Nanobody substitutions against a viral terminase

The target is a terminase from a viral metagenome, possibly a single domain of it: MATDSYTYGLSREEGQRLLVYRRALSAARTLLPHSPATHEVTAALSLALLDLLNLRDERRRDESRHQEEEHVEAMREEASRG

The starting binder is a nanobody, numbered sequentially along its chain: QVQLQESGGGLVQAGGSLRLSCAASGSHYEDSIMGWYRQAPGKQRELLASIFLNEPEEYADSVKDRFTISRDNAKNTVYLQINSLKPEDTAVYYCNSLYMLGPFILIAYWGQGTQVTVSS

All structures and binding outcomes here are computed predictions rather than measurements.

Round 1. L53P changes a CDR2 leucine that rests against the target's Arg29. The predicted effect is strongly negative, and the starting sequence remains the working design. The variant has no reliable placement on the target. Proline shortens the side chain and restricts the backbone, so it may distort the loop as well as give up the contact.

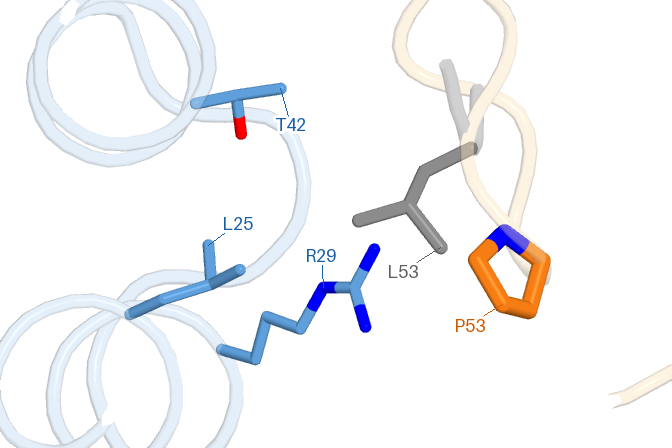
L53P near target Leu25, Arg29 and Thr42, with the old side chain gray, the new one orange and target residues blue. Throughout, dashed lines are the polar contacts of just the one model drawn; the text follows the consensus of the predictions, so the two can differ.

Round 2. In CDR3, L106D replaces a leucine that lies against target Leu10 and Leu52 and makes a backbone hydrogen bond with Tyr8. This is expected to reduce affinity sharply and is dropped. No convincing complex emerges, probably because a charged carboxylate is costly to bury among leucines.

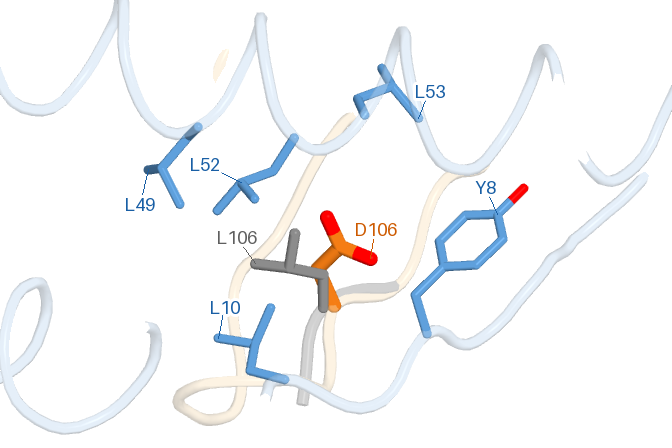
L106D with target Tyr8, Leu10 and Leu52.

Round 3. L98Y alters a CDR3 residue nestled against Leu49, Leu50 and Leu53 on a target helix. The variant is predicted to bind far more weakly, so the leucine stays. With no dependable pose to inspect, a reasonable guess is that tyrosine is too bulky for this patch, or its hydroxyl too polar.

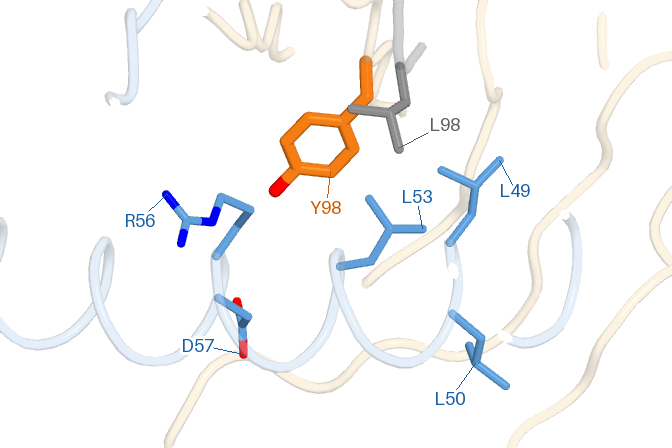
L98Y with target Leu49, Leu50 and Leu53.

Round 4. F52Y/E55I changes CDR2, where Phe52 contacts target Thr42 and Ser46, and Glu55 touches Thr42 and hydrogen-bonds to His39. The predicted effect is neutral, and neither substitution is kept. Tyr52 retains the ring's contacts. Ile55 loses the hydrogen bond but lies against His39, Thr42 and Ala43, while binder Leu53 also reaches Thr42. Added packing may offset the lost bond.

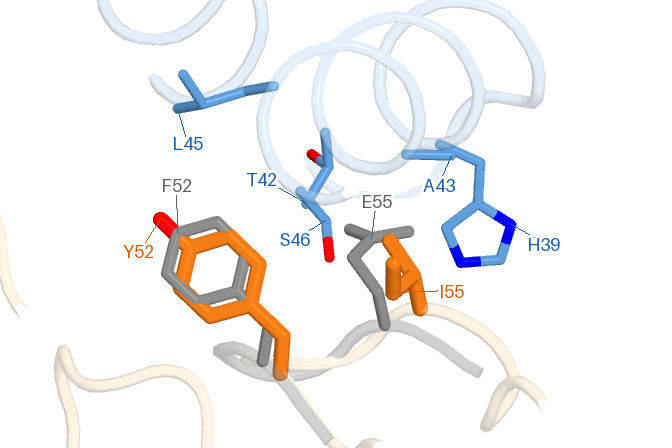
F52Y/E55I with target His39, Thr42, Ala43 and Ser46.

Round 5. M100P replaces a CDR3 methionine that spans target Leu18, Arg22 and Leu49. Predicted affinity hardly moves, and the working design stands. Pro100 touches only Arg22, which suggests that methionine's long reach to the leucines is dispensable.

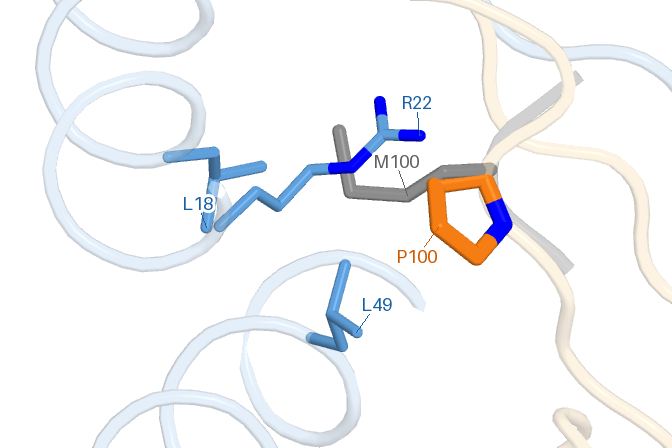
M100P with target Leu18, Arg22 and Leu49.

Round 6. L53P/E55G alters both the leucine beside target Arg29 and the glutamate that meets His39 and Thr42. The pair is expected to reduce affinity greatly and is set aside. No credible binding mode is found. L53P did the same alone, so this round says little about glycine at 55.

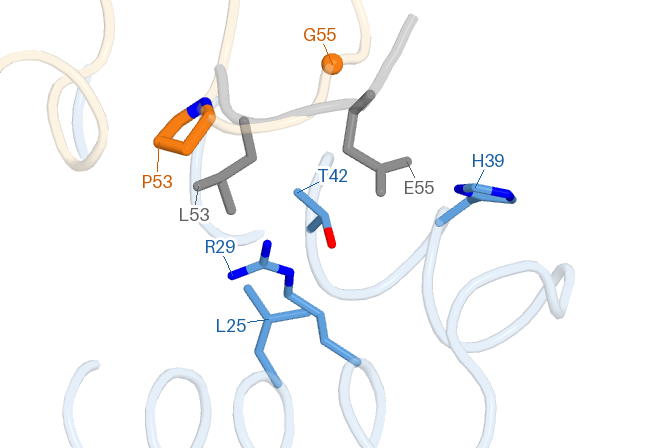
L53P/E55G with target Arg29, His39 and Thr42.

Round 7. L53F/F104W enlarges the CDR2 residue at target Arg29 and a CDR3 ring that sits on Arg12 and Gly15, with its backbone bonded to Leu10. The variant is predicted to bind about as tightly as before and is not adopted. Phe53 adds target Leu25 and Thr42, while Trp104 repeats the old contacts. Elsewhere, binder Glu57 and Gly102 gain contacts as Phe52, Glu55 and Trp110 lose some. Both sites seem to have room for larger aromatics, with no net benefit from the pair.

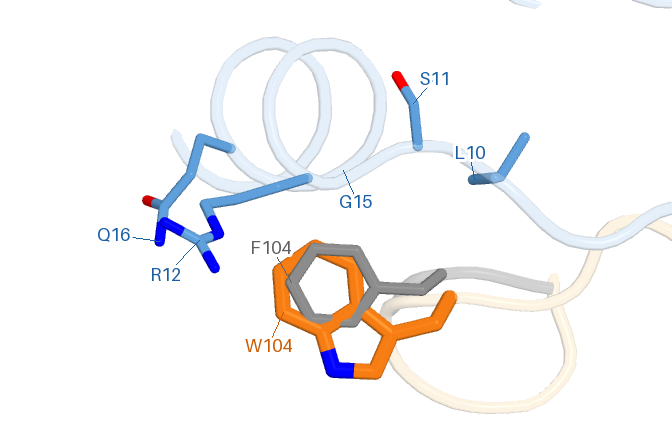
F104W with target Leu10, Arg12 and Gly15.

Round 8. M100I puts a branched side chain where methionine meets target Leu18, Arg22 and Leu49. The predicted effect is again neutral, and methionine is retained. Ile100 keeps Arg22 and Leu49 but misses Leu18. In the framework, Trp110 loses target Asp57, and Arg45 approaches the similarly charged target Arg60. As with proline, a shorter nonpolar residue appears adequate at 100.

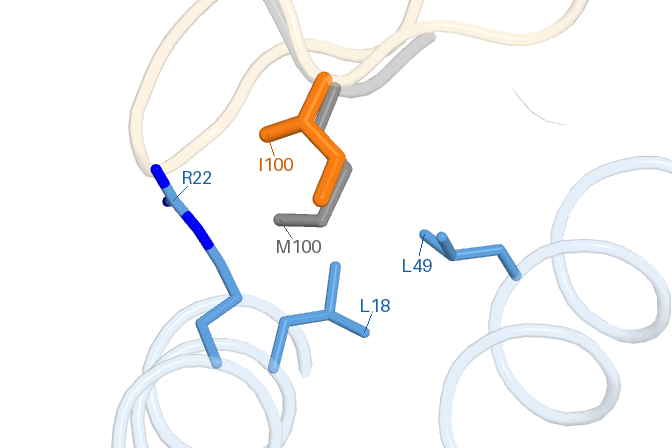
M100I with target Leu18, Arg22 and Leu49.

Round 9. L53R exchanges the leucine against target Arg29 for an arginine. Much weaker binding is predicted, and the substitution is discarded. The complex no longer settles into a trustworthy arrangement. Since phenylalanine was accommodated here, repulsion from Arg29 is a likelier cause than size.

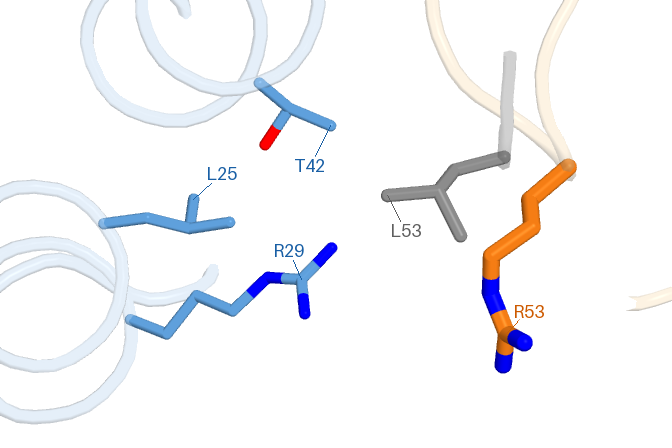
L53R with target Leu25, Arg29 and Thr42.

Round 10. F52E/M100D introduces acids in place of the ring on target Thr42 and Ser46 and the methionine on Leu18, Arg22 and Leu49. The predicted effect is heavily negative, leaving the working design unchanged. There is no reliable pose. Either charge could be poorly suited to largely nonpolar packing, even with Arg22 nearby, and their effects cannot be separated.

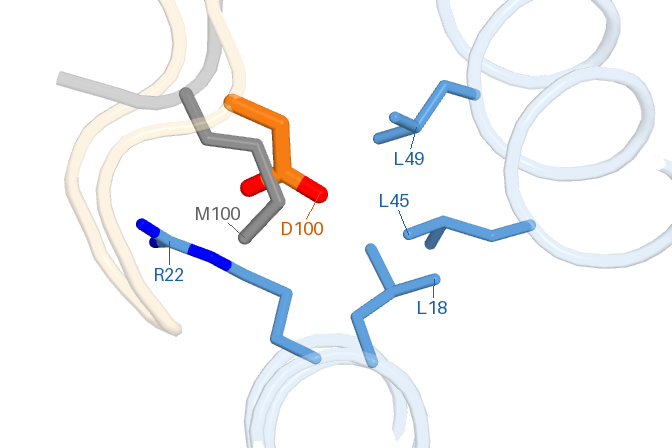
M100D with target Leu18, Arg22, Leu45 and Leu49.

Round 11. F52M/N96D changes the ring on target Thr42 and Ser46, along with an asparagine at the base of CDR3 that only grazes target Leu53. A large reduction in affinity is expected, so both are dropped. The binder finds no well-defined position. Methionine may be a poor stand-in for a flat ring, or Asp96 may bring charge too close to the target's leucines.

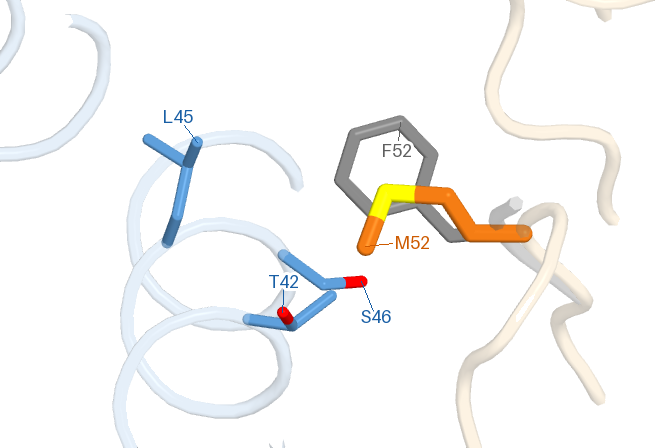
F52M with target Thr42, Leu45 and Ser46.

Round 12. I105Y replaces a CDR3 isoleucine in marginal contact with target Thr7, Tyr8 and Leu10. Predicted binding is essentially level, and the substitution is not carried forward. Tyr105 lies along Thr7 and Gly9, and the backbone of binder Gly102 bonds to Arg22, but Phe104 slips off Arg12. Position 105 is probably exposed enough to accept a ring without gaining much from it.

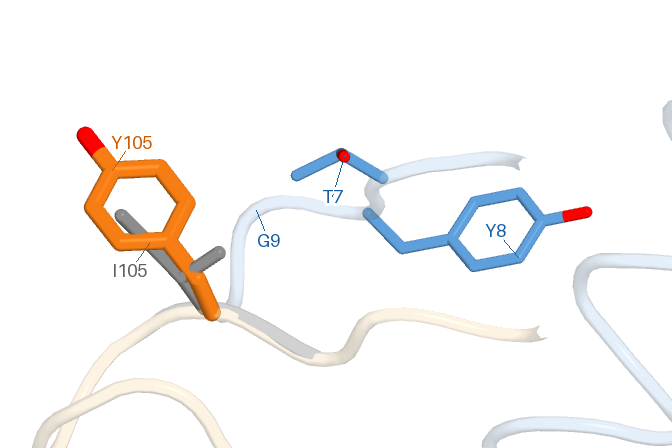
I105Y with target Thr7, Tyr8 and Gly9.

Round 13. G102A adds a methyl group to a CDR3 glycine that just brushes target Arg22. No appreciable change in affinity is expected, and glycine stays. Ala102 makes no consistent contact, and binder Trp110 loses target Asp57. The loop apparently tolerates a methyl that has nothing to rest against.

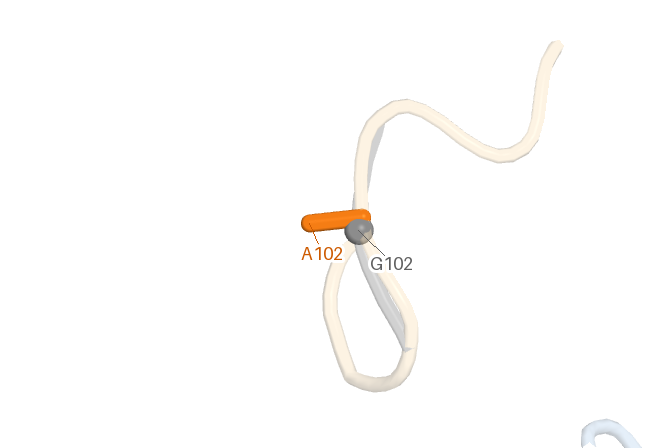
G102A, with no target residue close enough to be drawn.

Round 14. E55G/I105P removes the side chain that hydrogen-bonds to target His39 and puts proline at the position skimming Thr7, Tyr8 and Leu10. This variant is predicted to bind much more weakly and is left behind. No convincing pose results. Both positions have accepted other side chains, which points toward the backbone: glycine may loosen CDR2, or proline may bend CDR3 where it pairs with the target's strand.

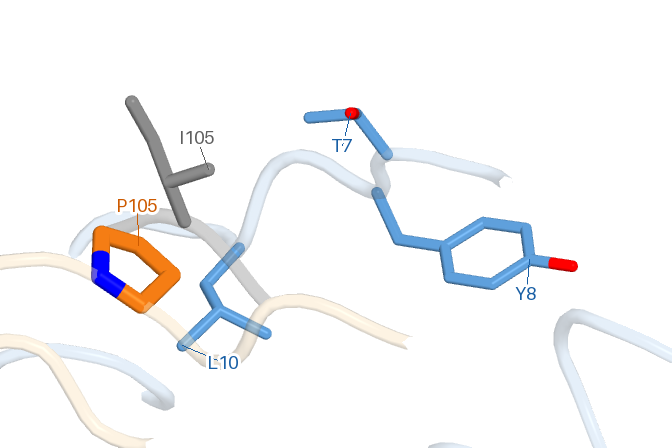
I105P with target Thr7, Tyr8 and Leu10.

Round 15. P103V/F104Y alters neighbors in CDR3. Pro103 sits at the fringe of target Leu10 and Gly15, while Phe104 covers Arg12 and Gly15 and shares a backbone bond with Leu10. The predicted effect is positive, and this becomes the working design. Val103 settles onto Gly15. Tyr104 keeps the old contacts, adds Ser11 and hydrogen-bonds to Gln16, plausibly through its hydroxyl. The backbone of binder Gly102 also bonds to Arg22, though that occurred in neutral rounds too. Closer packing and the Gln16 bond could each contribute, as neither substitution is tested alone.

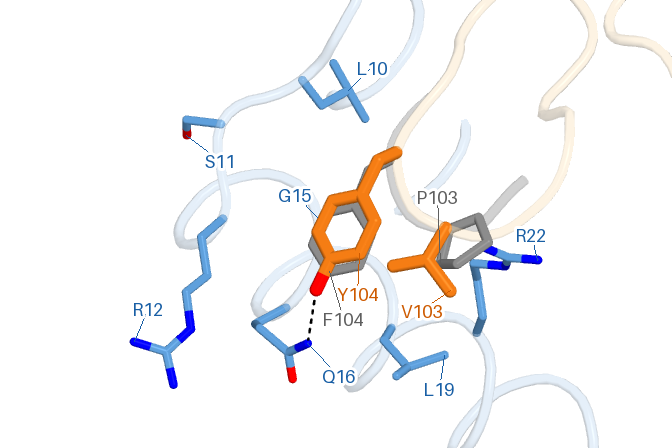
P103V/F104Y with target Leu10, Ser11, Arg12, Gly15 and Gln16.

Round 16. F52S/E55Q changes Phe52, now against target Thr42, Leu45 and Ser46, and Glu55, still at His39 and Thr42. It is expected to reduce affinity severely, so the design from round 15 stands. No dependable complex is obtained. Glutamine is a mild change at a position that accepted isoleucine, making loss of the ring the likelier, though unproven, cause.

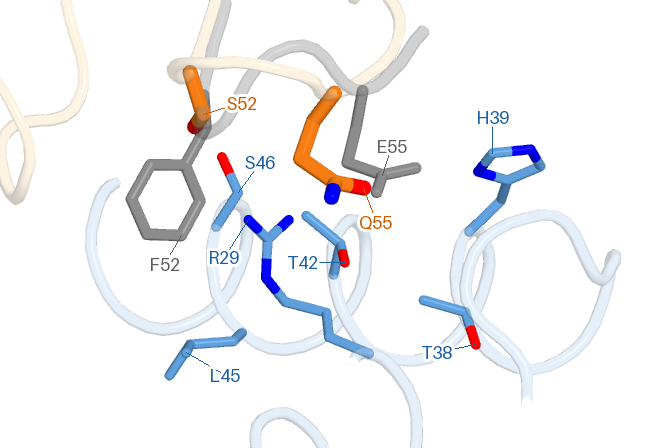
F52S/E55Q with target His39, Thr42, Leu45 and Ser46.

Round 17. I33L moves the branch point of a CDR1 side chain that meets target Ser46, Leu49 and Leu50. The substitution is expected to enhance affinity and joins the working design. Leu33 touches the same residues, but its surroundings shift. Binder Leu47 gains target Leu50 and Met100 gains Leu45, while Phe52 loses Ser46 and Leu98 loses Leu50. Leucine may seat the helix more comfortably, although the contacts alone do not explain the gain.

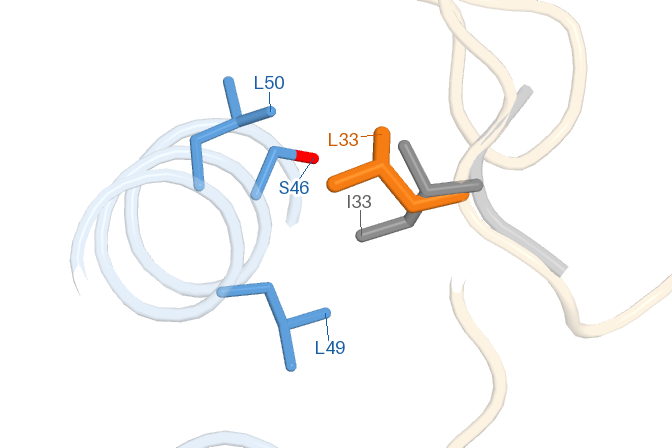
I33L with target Ser46, Leu49 and Leu50.

The best design carries I33L/P103V/F104Y and is predicted to bind far more tightly than the start, with moderate confidence in its modelled interface: QVQLQESGGGLVQAGGSLRLSCAASGSHYEDSLMGWYRQAPGKQRELLASIFLNEPEEYADSVKDRFTISRDNAKNTVYLQINSLKPEDTAVYYCNSLYMLGVYILIAYWGQGTQVTVSS

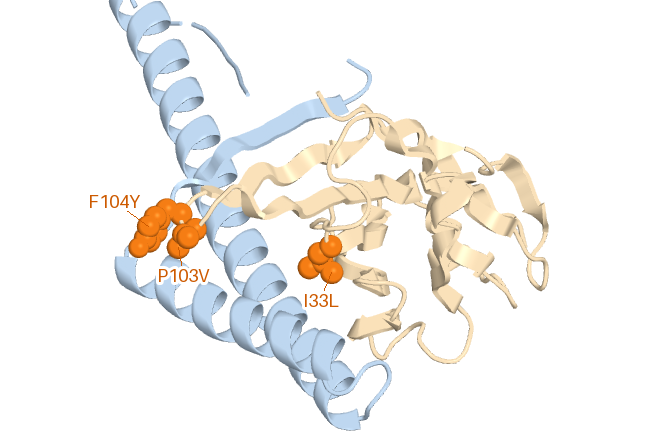
The whole final complex, with the target pale blue, the binder pale orange and side chains that differ from the start as orange spheres.

Against this target, the predictions favor a binder that pairs with the N-terminal strand and covers the leucine-rich helical surface. Binder Tyr104, Leu106, Ala108, Trp110 and Gln112 make backbone bonds with target Leu10, Tyr8, Tyr6, Asp4 and Ala2, respectively, so proline within that stretch looks risky. Leucines at binder positions 33, 98 and 106 suit the patch around target Leu49, Leu50, Leu52 and Leu53. Tyrosine at 98 and aspartate at 106 are strongly disfavored. Near target Gly15 and Gln16, the preferred combination is valine at 103 with tyrosine at 104.

In CDR2, the predictions favor an aromatic ring at 52 and leucine or phenylalanine at 53, while proline and arginine at 53 should be avoided. The case for the ring is indirect, since every variant lacking it carried a second substitution. Binder positions 55, 100, 102 and 105 are more permissive, accepting certain uncharged replacements with no predicted gain. Glycine at 55 and aspartate at 96 or 100 appear only in unfavorable pairs and deserve caution.